Biochemist: The target is the YbhB/YbcL family Raf kinase inhibitor-like protein from Staphylococcus aureus.

Target sequence: MKINTEFKGNNIPYEYAAGADISDLINGNPIKSFPFEITELPKDTKYLAWSLIDYDAIPVCGFAWIHWSVANVSITGDSISIKADLSRTKGDYVQGKNSFTSGLLAEDFSEIENHYVGPTPPDKDHQYELTAVSYTHL

Starting minibinder sequence: MKESERFREKALEEVLEILYSADLKAPEDVREYFENEIEFYYEKNKDFLEEALKRFEELKGKPRF

Folding the sequences together gives this model.
Amino acid sequence: MKINTEFKGNNIPYEYAAGADISDLINGNPIKSFPFEITELPKDTKYLAWSLIDYDAIPVCGFAWIHWSVANVSITGDSISIKADLSRTKGDYVQGKNSFTSGLLAEDFSEIENHYVGPTPPDKDHQYELTAVSYTHL
Amino acid sequence: MKESERFREKALEEVLEILYSADLKAPEDVREYFENEIEFYYEKNKDFLEEALKRFEELKGKPRF
Repeated sequence: MKINTEFKGNNIPYEYAAGADISDLINGNPIKSFPFEITELPKDTKYLAWSLIDYDAIPVCGFAWIHWSVANVSITGDSISIKADLSRTKGDYVQGKNSFTSGLLAEDFSEIENHYVGPTPPDKDHQYELTAVSYTHL
Repeated sequence: MKESERFREKALEEVLEILYSADLKAPEDVREYFENEIEFYYEKNKDFLEEALKRFEELKGKPRF
């Protein structure tokens, strides 16, 4: 299984991060998800799940910061193309909450907790891990 | 138990609970895959968690990650 992006290096493109258009921001947070492709899926794959997690956040705030989690994406074949803005698109998949749902936060971020939320790193460039898992049954 | 150890336990528990919010009906080994990755990174970063507690207090009003 291979994850293919148009990203050069480990940087999420600005339009899905700090350089997002104003229509793709909520309270300064990017909410338009980036596109990517998964190829060479294992034989008989029926479902896909993935997470986007900032593990460089652990030494900064104590939390691995979950930016996006998606599950039960149906697969037919050995590849899938994930279009830009999937996070705001209805489908038969499920989206989990991101780390803005945390009850330990001082403010209410419920407007951005149920979908992709793009990078706004506090101190330096962070490495964001996109991890995908394929499976055959629910 | 130290305050930093209590913070680490609470942070890890919450991260795993948030991951479950996708209502994953995937097999347990799929969920364990994500959990093992998270636990690996917490072990890799165990020496920084005392400082992270203080910085979280500064960031919890407007998180930037």

Structural biologist: The structures and the effects of every substitution are computed predictions, not measurements.

Biochemist: The first trial changes the binder's A to M at position 11, E to L at 14 and A to Y at 52. A11 touches target F63, E14 touches target F63 and hydrogen-bonds to S102, and A52 meets target P59 and C61. Does this hurt or help binding?

Structural biologist: It hurts predicted binding badly. No reliable pose emerges, so contacts cannot tell us which substitution is responsible. The starting design remains the parent.

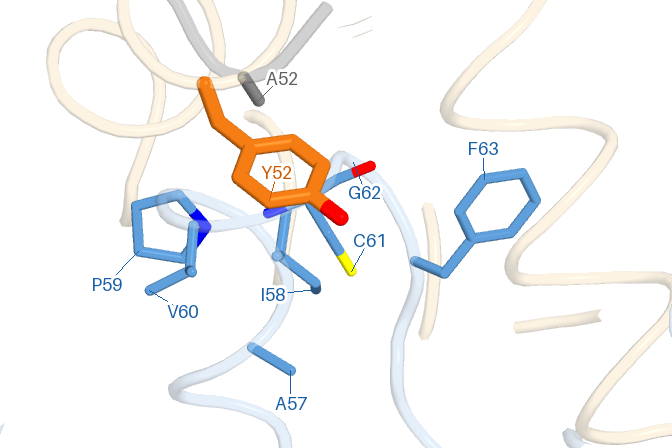
A to Y at position 52, overlaid on the parent's pose, with the old side chain gray, the new one orange and target residues, including P59 and C61, blue. In every panel, a dashed line is a polar contact in that particular model; a bond that most other predictions lack is treated as absent in the text.

Biochemist: Next come A to E at positions 11 and 52, and F to L at 65. F65 nestles against target A57, V60, C61, W65 and P122, while its backbone hydrogen-bonds to T120. Is affinity left intact?

Structural biologist: No, predicted affinity drops sharply, and the binder's placement is uncertain. Putting charges beside nonpolar residues or losing the terminal ring could each be costly.

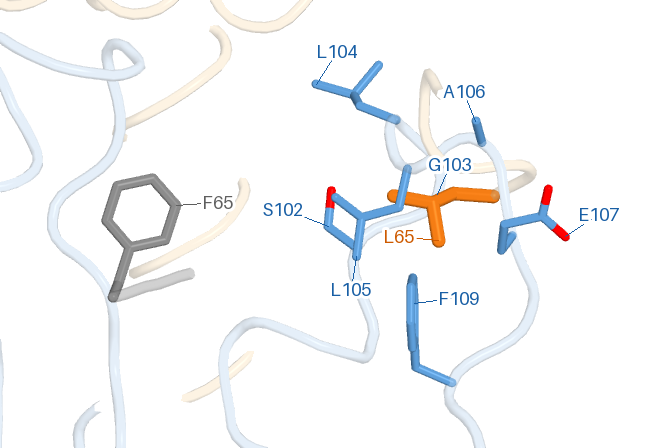
F to L at position 65, overlaid on the parent's pose, with target L104, L105 and F109.

Biochemist: Take A to W at position 52 alone, in helix 3 against target P59 and C61. Claim: this binds better than the parent. Agree or disagree?

Structural biologist: Disagree; it is predicted to bind worse. Tryptophan touches target C61 and G62, but both it and binder N45 lose P59. The large ring probably fits less comfortably than alanine's methyl group.

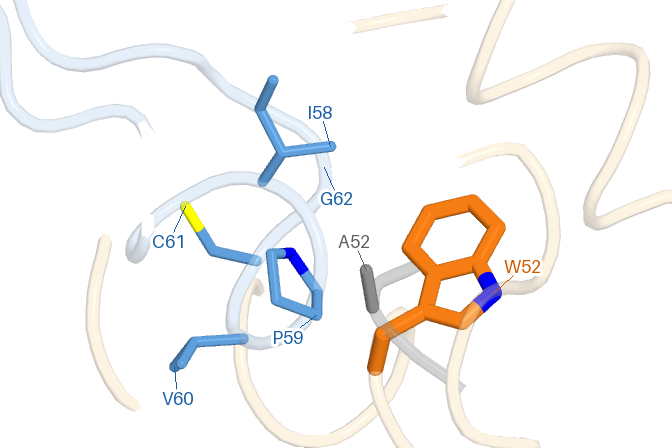
A to W at position 52, with target P59, C61 and G62.

Biochemist: Now P to E at position 27, F to I at 34 and R to W at 55. P27 touches target Y135 and H137, F34 covers target A49, W50, S51, T131 and V133, and R55 meets target V60. Do these hurt or help?

Structural biologist: They hurt greatly in the prediction. E27 only grazes target H137 and I34 has no stable contact, while W55 keeps target V60. Lost packing on the target's strands is a plausible cause, though no substitution is isolated.

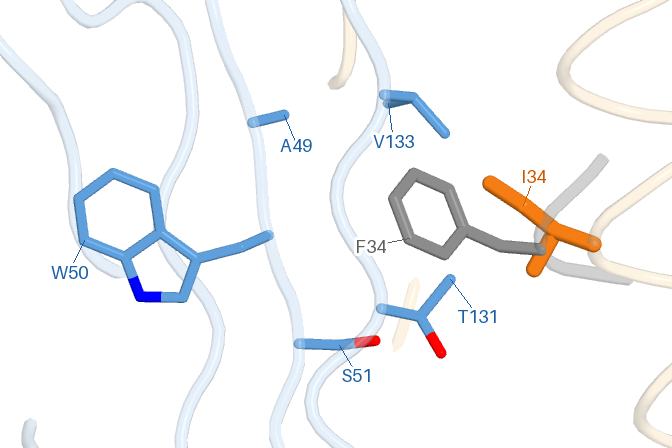
F to I at position 34, with target A49, W50, S51, T131 and V133.

Biochemist: Binder F56, in helix 3, lies against target C61, F63, L104 and L105. Does F to Y at position 56 leave affinity intact?

Structural biologist: No, computed affinity drops. Tyrosine keeps target F63 and L104 but loses C61 and L105. Its hydroxyl may suit this nonpolar patch poorly.

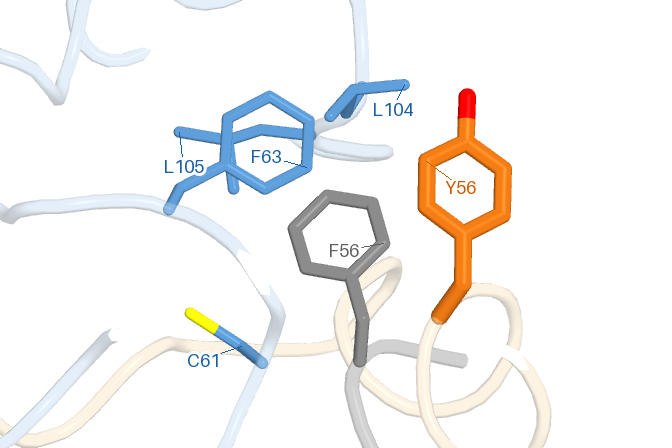
F to Y at position 56, with target C61, F63, L104 and L105.

Biochemist: Consider S to D at position 21, Y to T at 41 and K to A at 60. S21 hydrogen-bonds to target K97's backbone, Y41 touches target Y55, and K60 touches target L105 and pairs backbones with A106. I claim a better binder. Agreed?

Structural biologist: No, it is predicted to bind far worse. Without a dependable pose, the cause stays unclear.

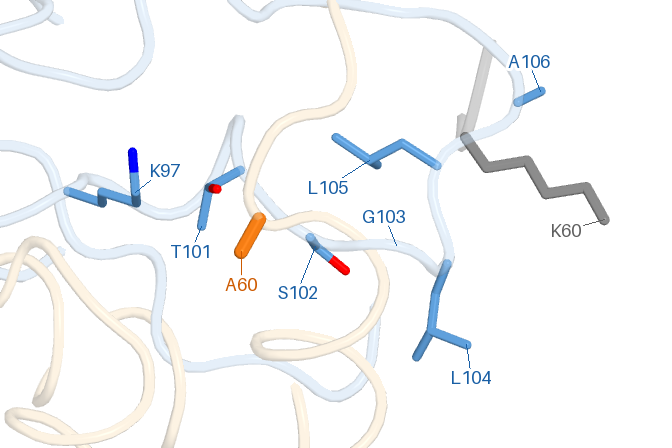
K to A at position 60, overlaid on the parent's pose, with target L105 and A106.

Biochemist: In helix 2, binder Y42 rests on target I58 and hydrogen-bonds to the backbones of G62 and A64. Say whether Y to M at position 42 hurts or helps.

Structural biologist: It hurts modelled binding. Methionine touches target I58 and F63, but the hydrogen bonds disappear, suggesting that packing alone cannot replace them.

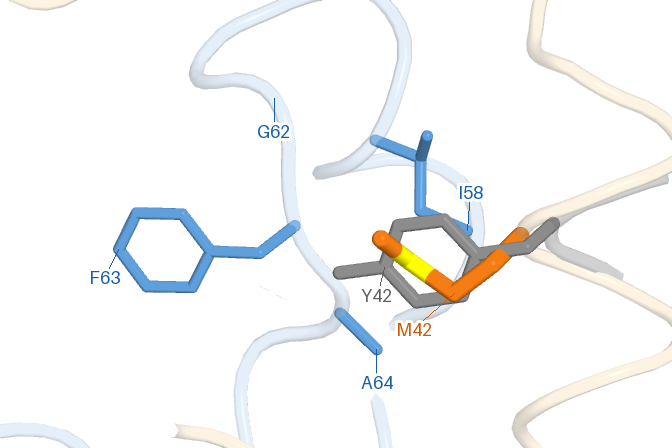
Y to M at position 42, with target I58, G62, F63 and A64.

Biochemist: Binder F48 sits in a loop against target P59. Does affinity stay the same with F to P at position 48?

Structural biologist: No, predicted affinity actually increases, and this becomes the parent. The contacts don't explain it: proline has no lasting partner, binder P27 loses target H137, and binder N45 loses target P59. Perhaps proline stiffens the loop in a useful shape.

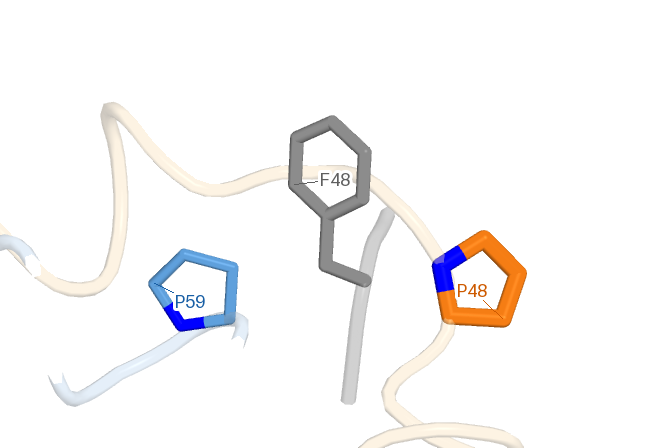
F to P at position 48, with target P59.

Biochemist: Next are L to F at position 24, Y to K at 41 and N to L at 45. The old residues touch target A71, Y55 and I58, respectively. Claim: this beats the parent. Agree or disagree?

Structural biologist: Agree, it is predicted to bind better, and all three carry forward. F24 spreads across target S69, V70, A71 and G96. K41 keeps target Y55 and adds a salt bridge to E129, while L45 stays on target I58. Broader packing and charge pairing may outweigh binder E37's lost hydrogen bond to target Y55, but the credit cannot be divided.

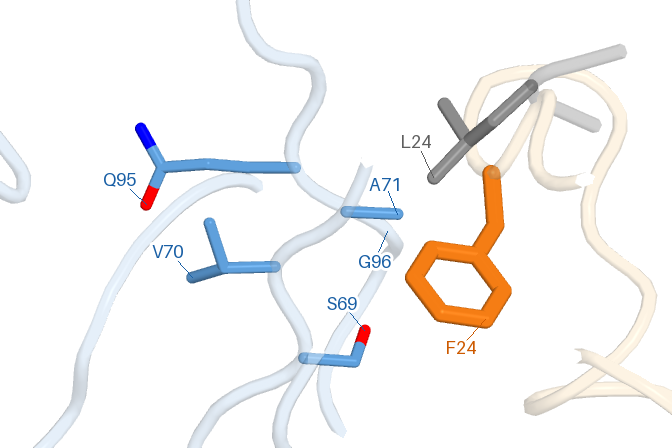
L to F at position 24, with the old binder overlaid on the new pose, beside target S69, V70, A71 and G96.

Biochemist: Now V to S at position 15, F to Y at 56 and R to K at 64. V15 touches target F63, A64 and I66, F56 now reaches target W65 besides its earlier partners, and R64 meets target P122. Help or harm?

Structural biologist: Considerable harm to predicted binding. S15 only brushes valine's partners. Y56 hydrogen-bonds to target L104's backbone but loses W65 and L105, while K64 keeps target P122. Reduced nonpolar packing may be the cause.

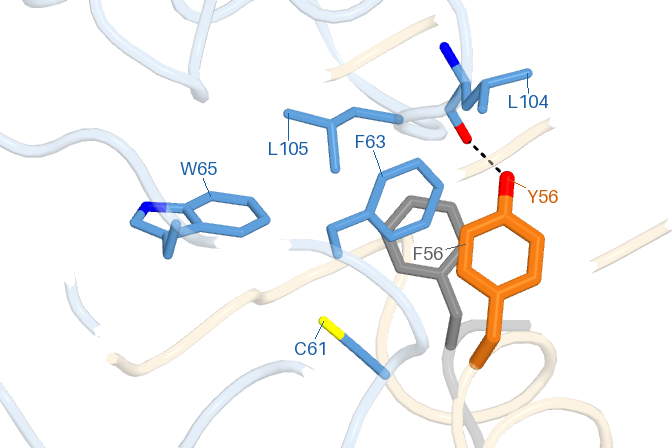
F to Y at position 56, with target C61, F63, W65, L104 and L105.

Biochemist: Does F to Y at position 56 alone, starting from those same contacts, leave this parent's affinity intact?

Structural biologist: No, expected affinity falls steeply. The bond to target L104 forms again, and W65 and L105 are again lost. A new hydrogen bond apparently cannot repay the disturbed packing.

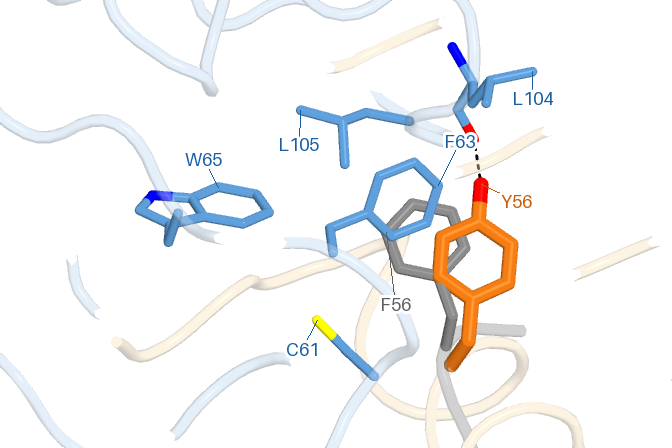
F to Y at position 56, beside target W65, L104 and L105.

Biochemist: Then take R to K at position 64 alone, in the binder's tail against target P122. Suppose I call it a better binder. Do you agree?

Structural biologist: I disagree; it is predicted to be about equal, so the parent stays. Lysine also touches target P122, and either long, positive side chain seems to serve.

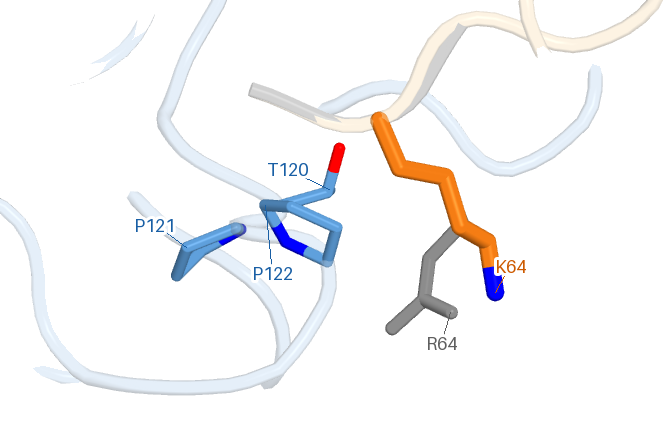
R to K at position 64, with target T120, P121 and P122.

Biochemist: Try A to V at positions 11 and 52, with F to L at 56. A11 meets target F63, A52 meets target P59 and C61, and F56 occupies its nonpolar patch. Does that hurt or help?

Structural biologist: It hurts computed binding severely. V11 adds target G62, but V52 loses target P59 and L56 retains only target C61 and F63. Leucine may be too small to span the patch, though the valines could also contribute.

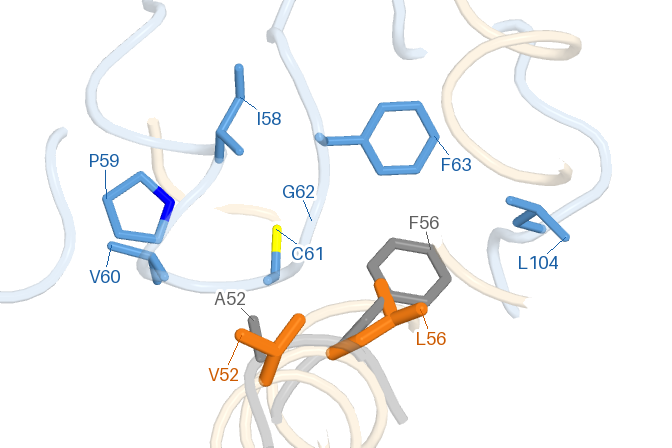
F to L at position 56 and A to V at 52, with target P59, C61, F63 and L104.

Biochemist: Binder E37, in helix 2, now only skims target Y55. Does E to K at position 37 preserve affinity?

Structural biologist: No, predicted affinity drops a long way. Lysine touches target T131 and forms a salt bridge with E129, but the pose shifts, and binder V15, S21 and L49 lose target F63, K97 and I58, respectively. Binder K41 already pairs with that glutamate in the parent, so another lysine may pull the binder out of register.

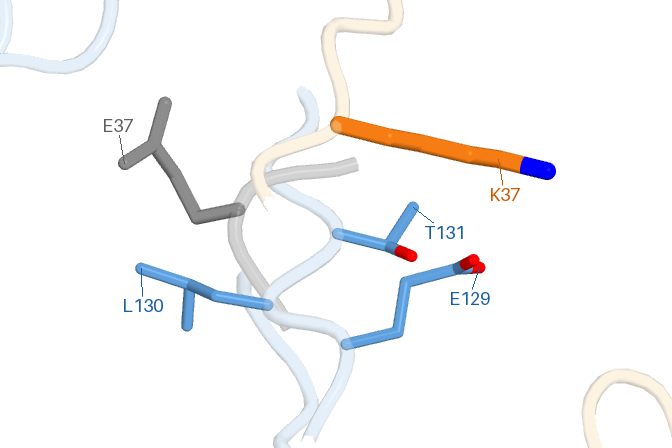
E to K at position 37, with the old binder overlaid on the new pose, beside target E129 and T131.

Biochemist: Binder R8, in helix 1, makes no consistent target contact. Claim: R to Y at position 8 improves on the parent. Agree or disagree?

Structural biologist: Disagree; modelled binding is worse. Tyrosine finds no stable partner either, and binder L49 loses target I58. The local contacts offer no explanation.

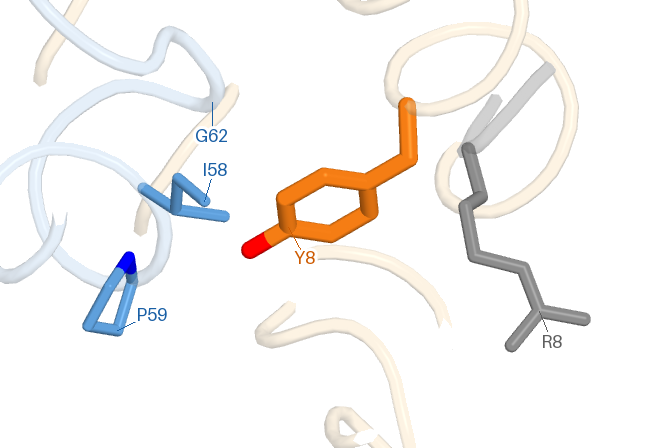
R to Y at position 8, with target I58, P59 and G62.

Biochemist: Binder I18, also in helix 1, lies against target I66, S99 and T101. Say whether I to Q at position 18 hurts or helps.

Structural biologist: It hurts predicted binding. Glutamine keeps target S99 and T101 and hydrogen-bonds to S99, but loses I66. The nonpolar contact is probably worth more.

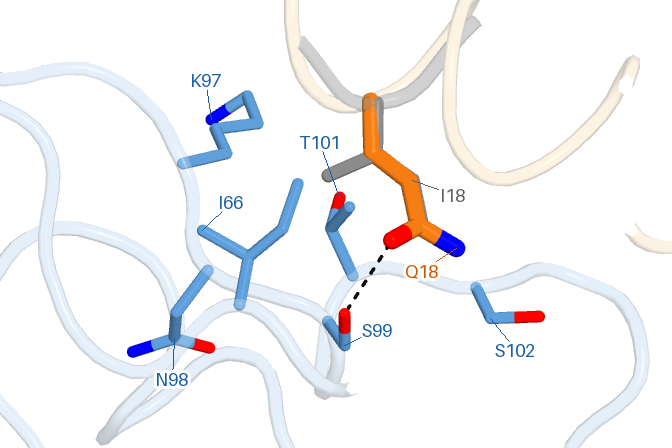
I to Q at position 18, with target I66, S99 and T101.

Biochemist: Which design is best overall?

Structural biologist: The one with F to P at position 48, L to F at 24, Y to K at 41 and N to L at 45. It is predicted to bind far better than the start, with a confidently modelled interface.

Final sequence: MKESERFREKALEEVLEILYSADFKAPEDVREYFENEIEFKYEKLKDPLEEALKRFEELKGKPRF

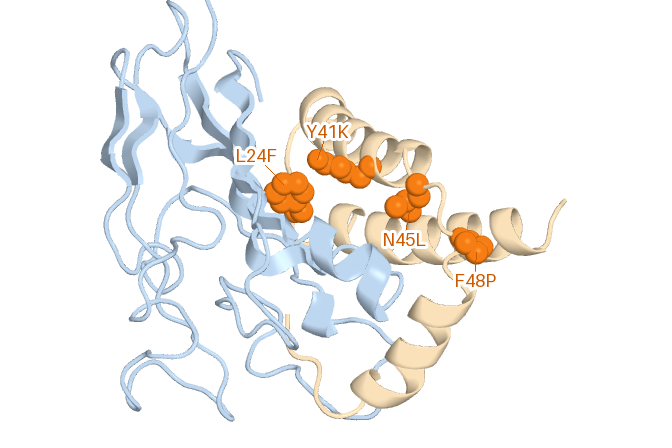
The whole final complex, with the target pale blue, the binder pale orange and side chains that differ from the start as orange spheres.

Biochemist: What does this target want from a binder?

Structural biologist: The predictions favor broad nonpolar packing with a few well-placed polar groups. Single substitutions support phenylalanine at 56 against the patch around target F63 and L105, tyrosine at 42 for hydrogen bonds to the target's backbone, isoleucine at 18, a small alanine at 52 and proline in the loop at 48. Position 64 accepts arginine or lysine. Evidence is less direct, coming from combined substitutions, for aromatic rings at binder positions 24, 34 and 65, nonpolar residues at 15 and 45, and lysine at 41 facing target E129.

They disfavor tryptophan's bulk at 52, tyrosine at 8 or 56, and another lysine at 37. Above all, they argue against gaining a hydrogen bond or salt bridge at the expense of established nonpolar packing.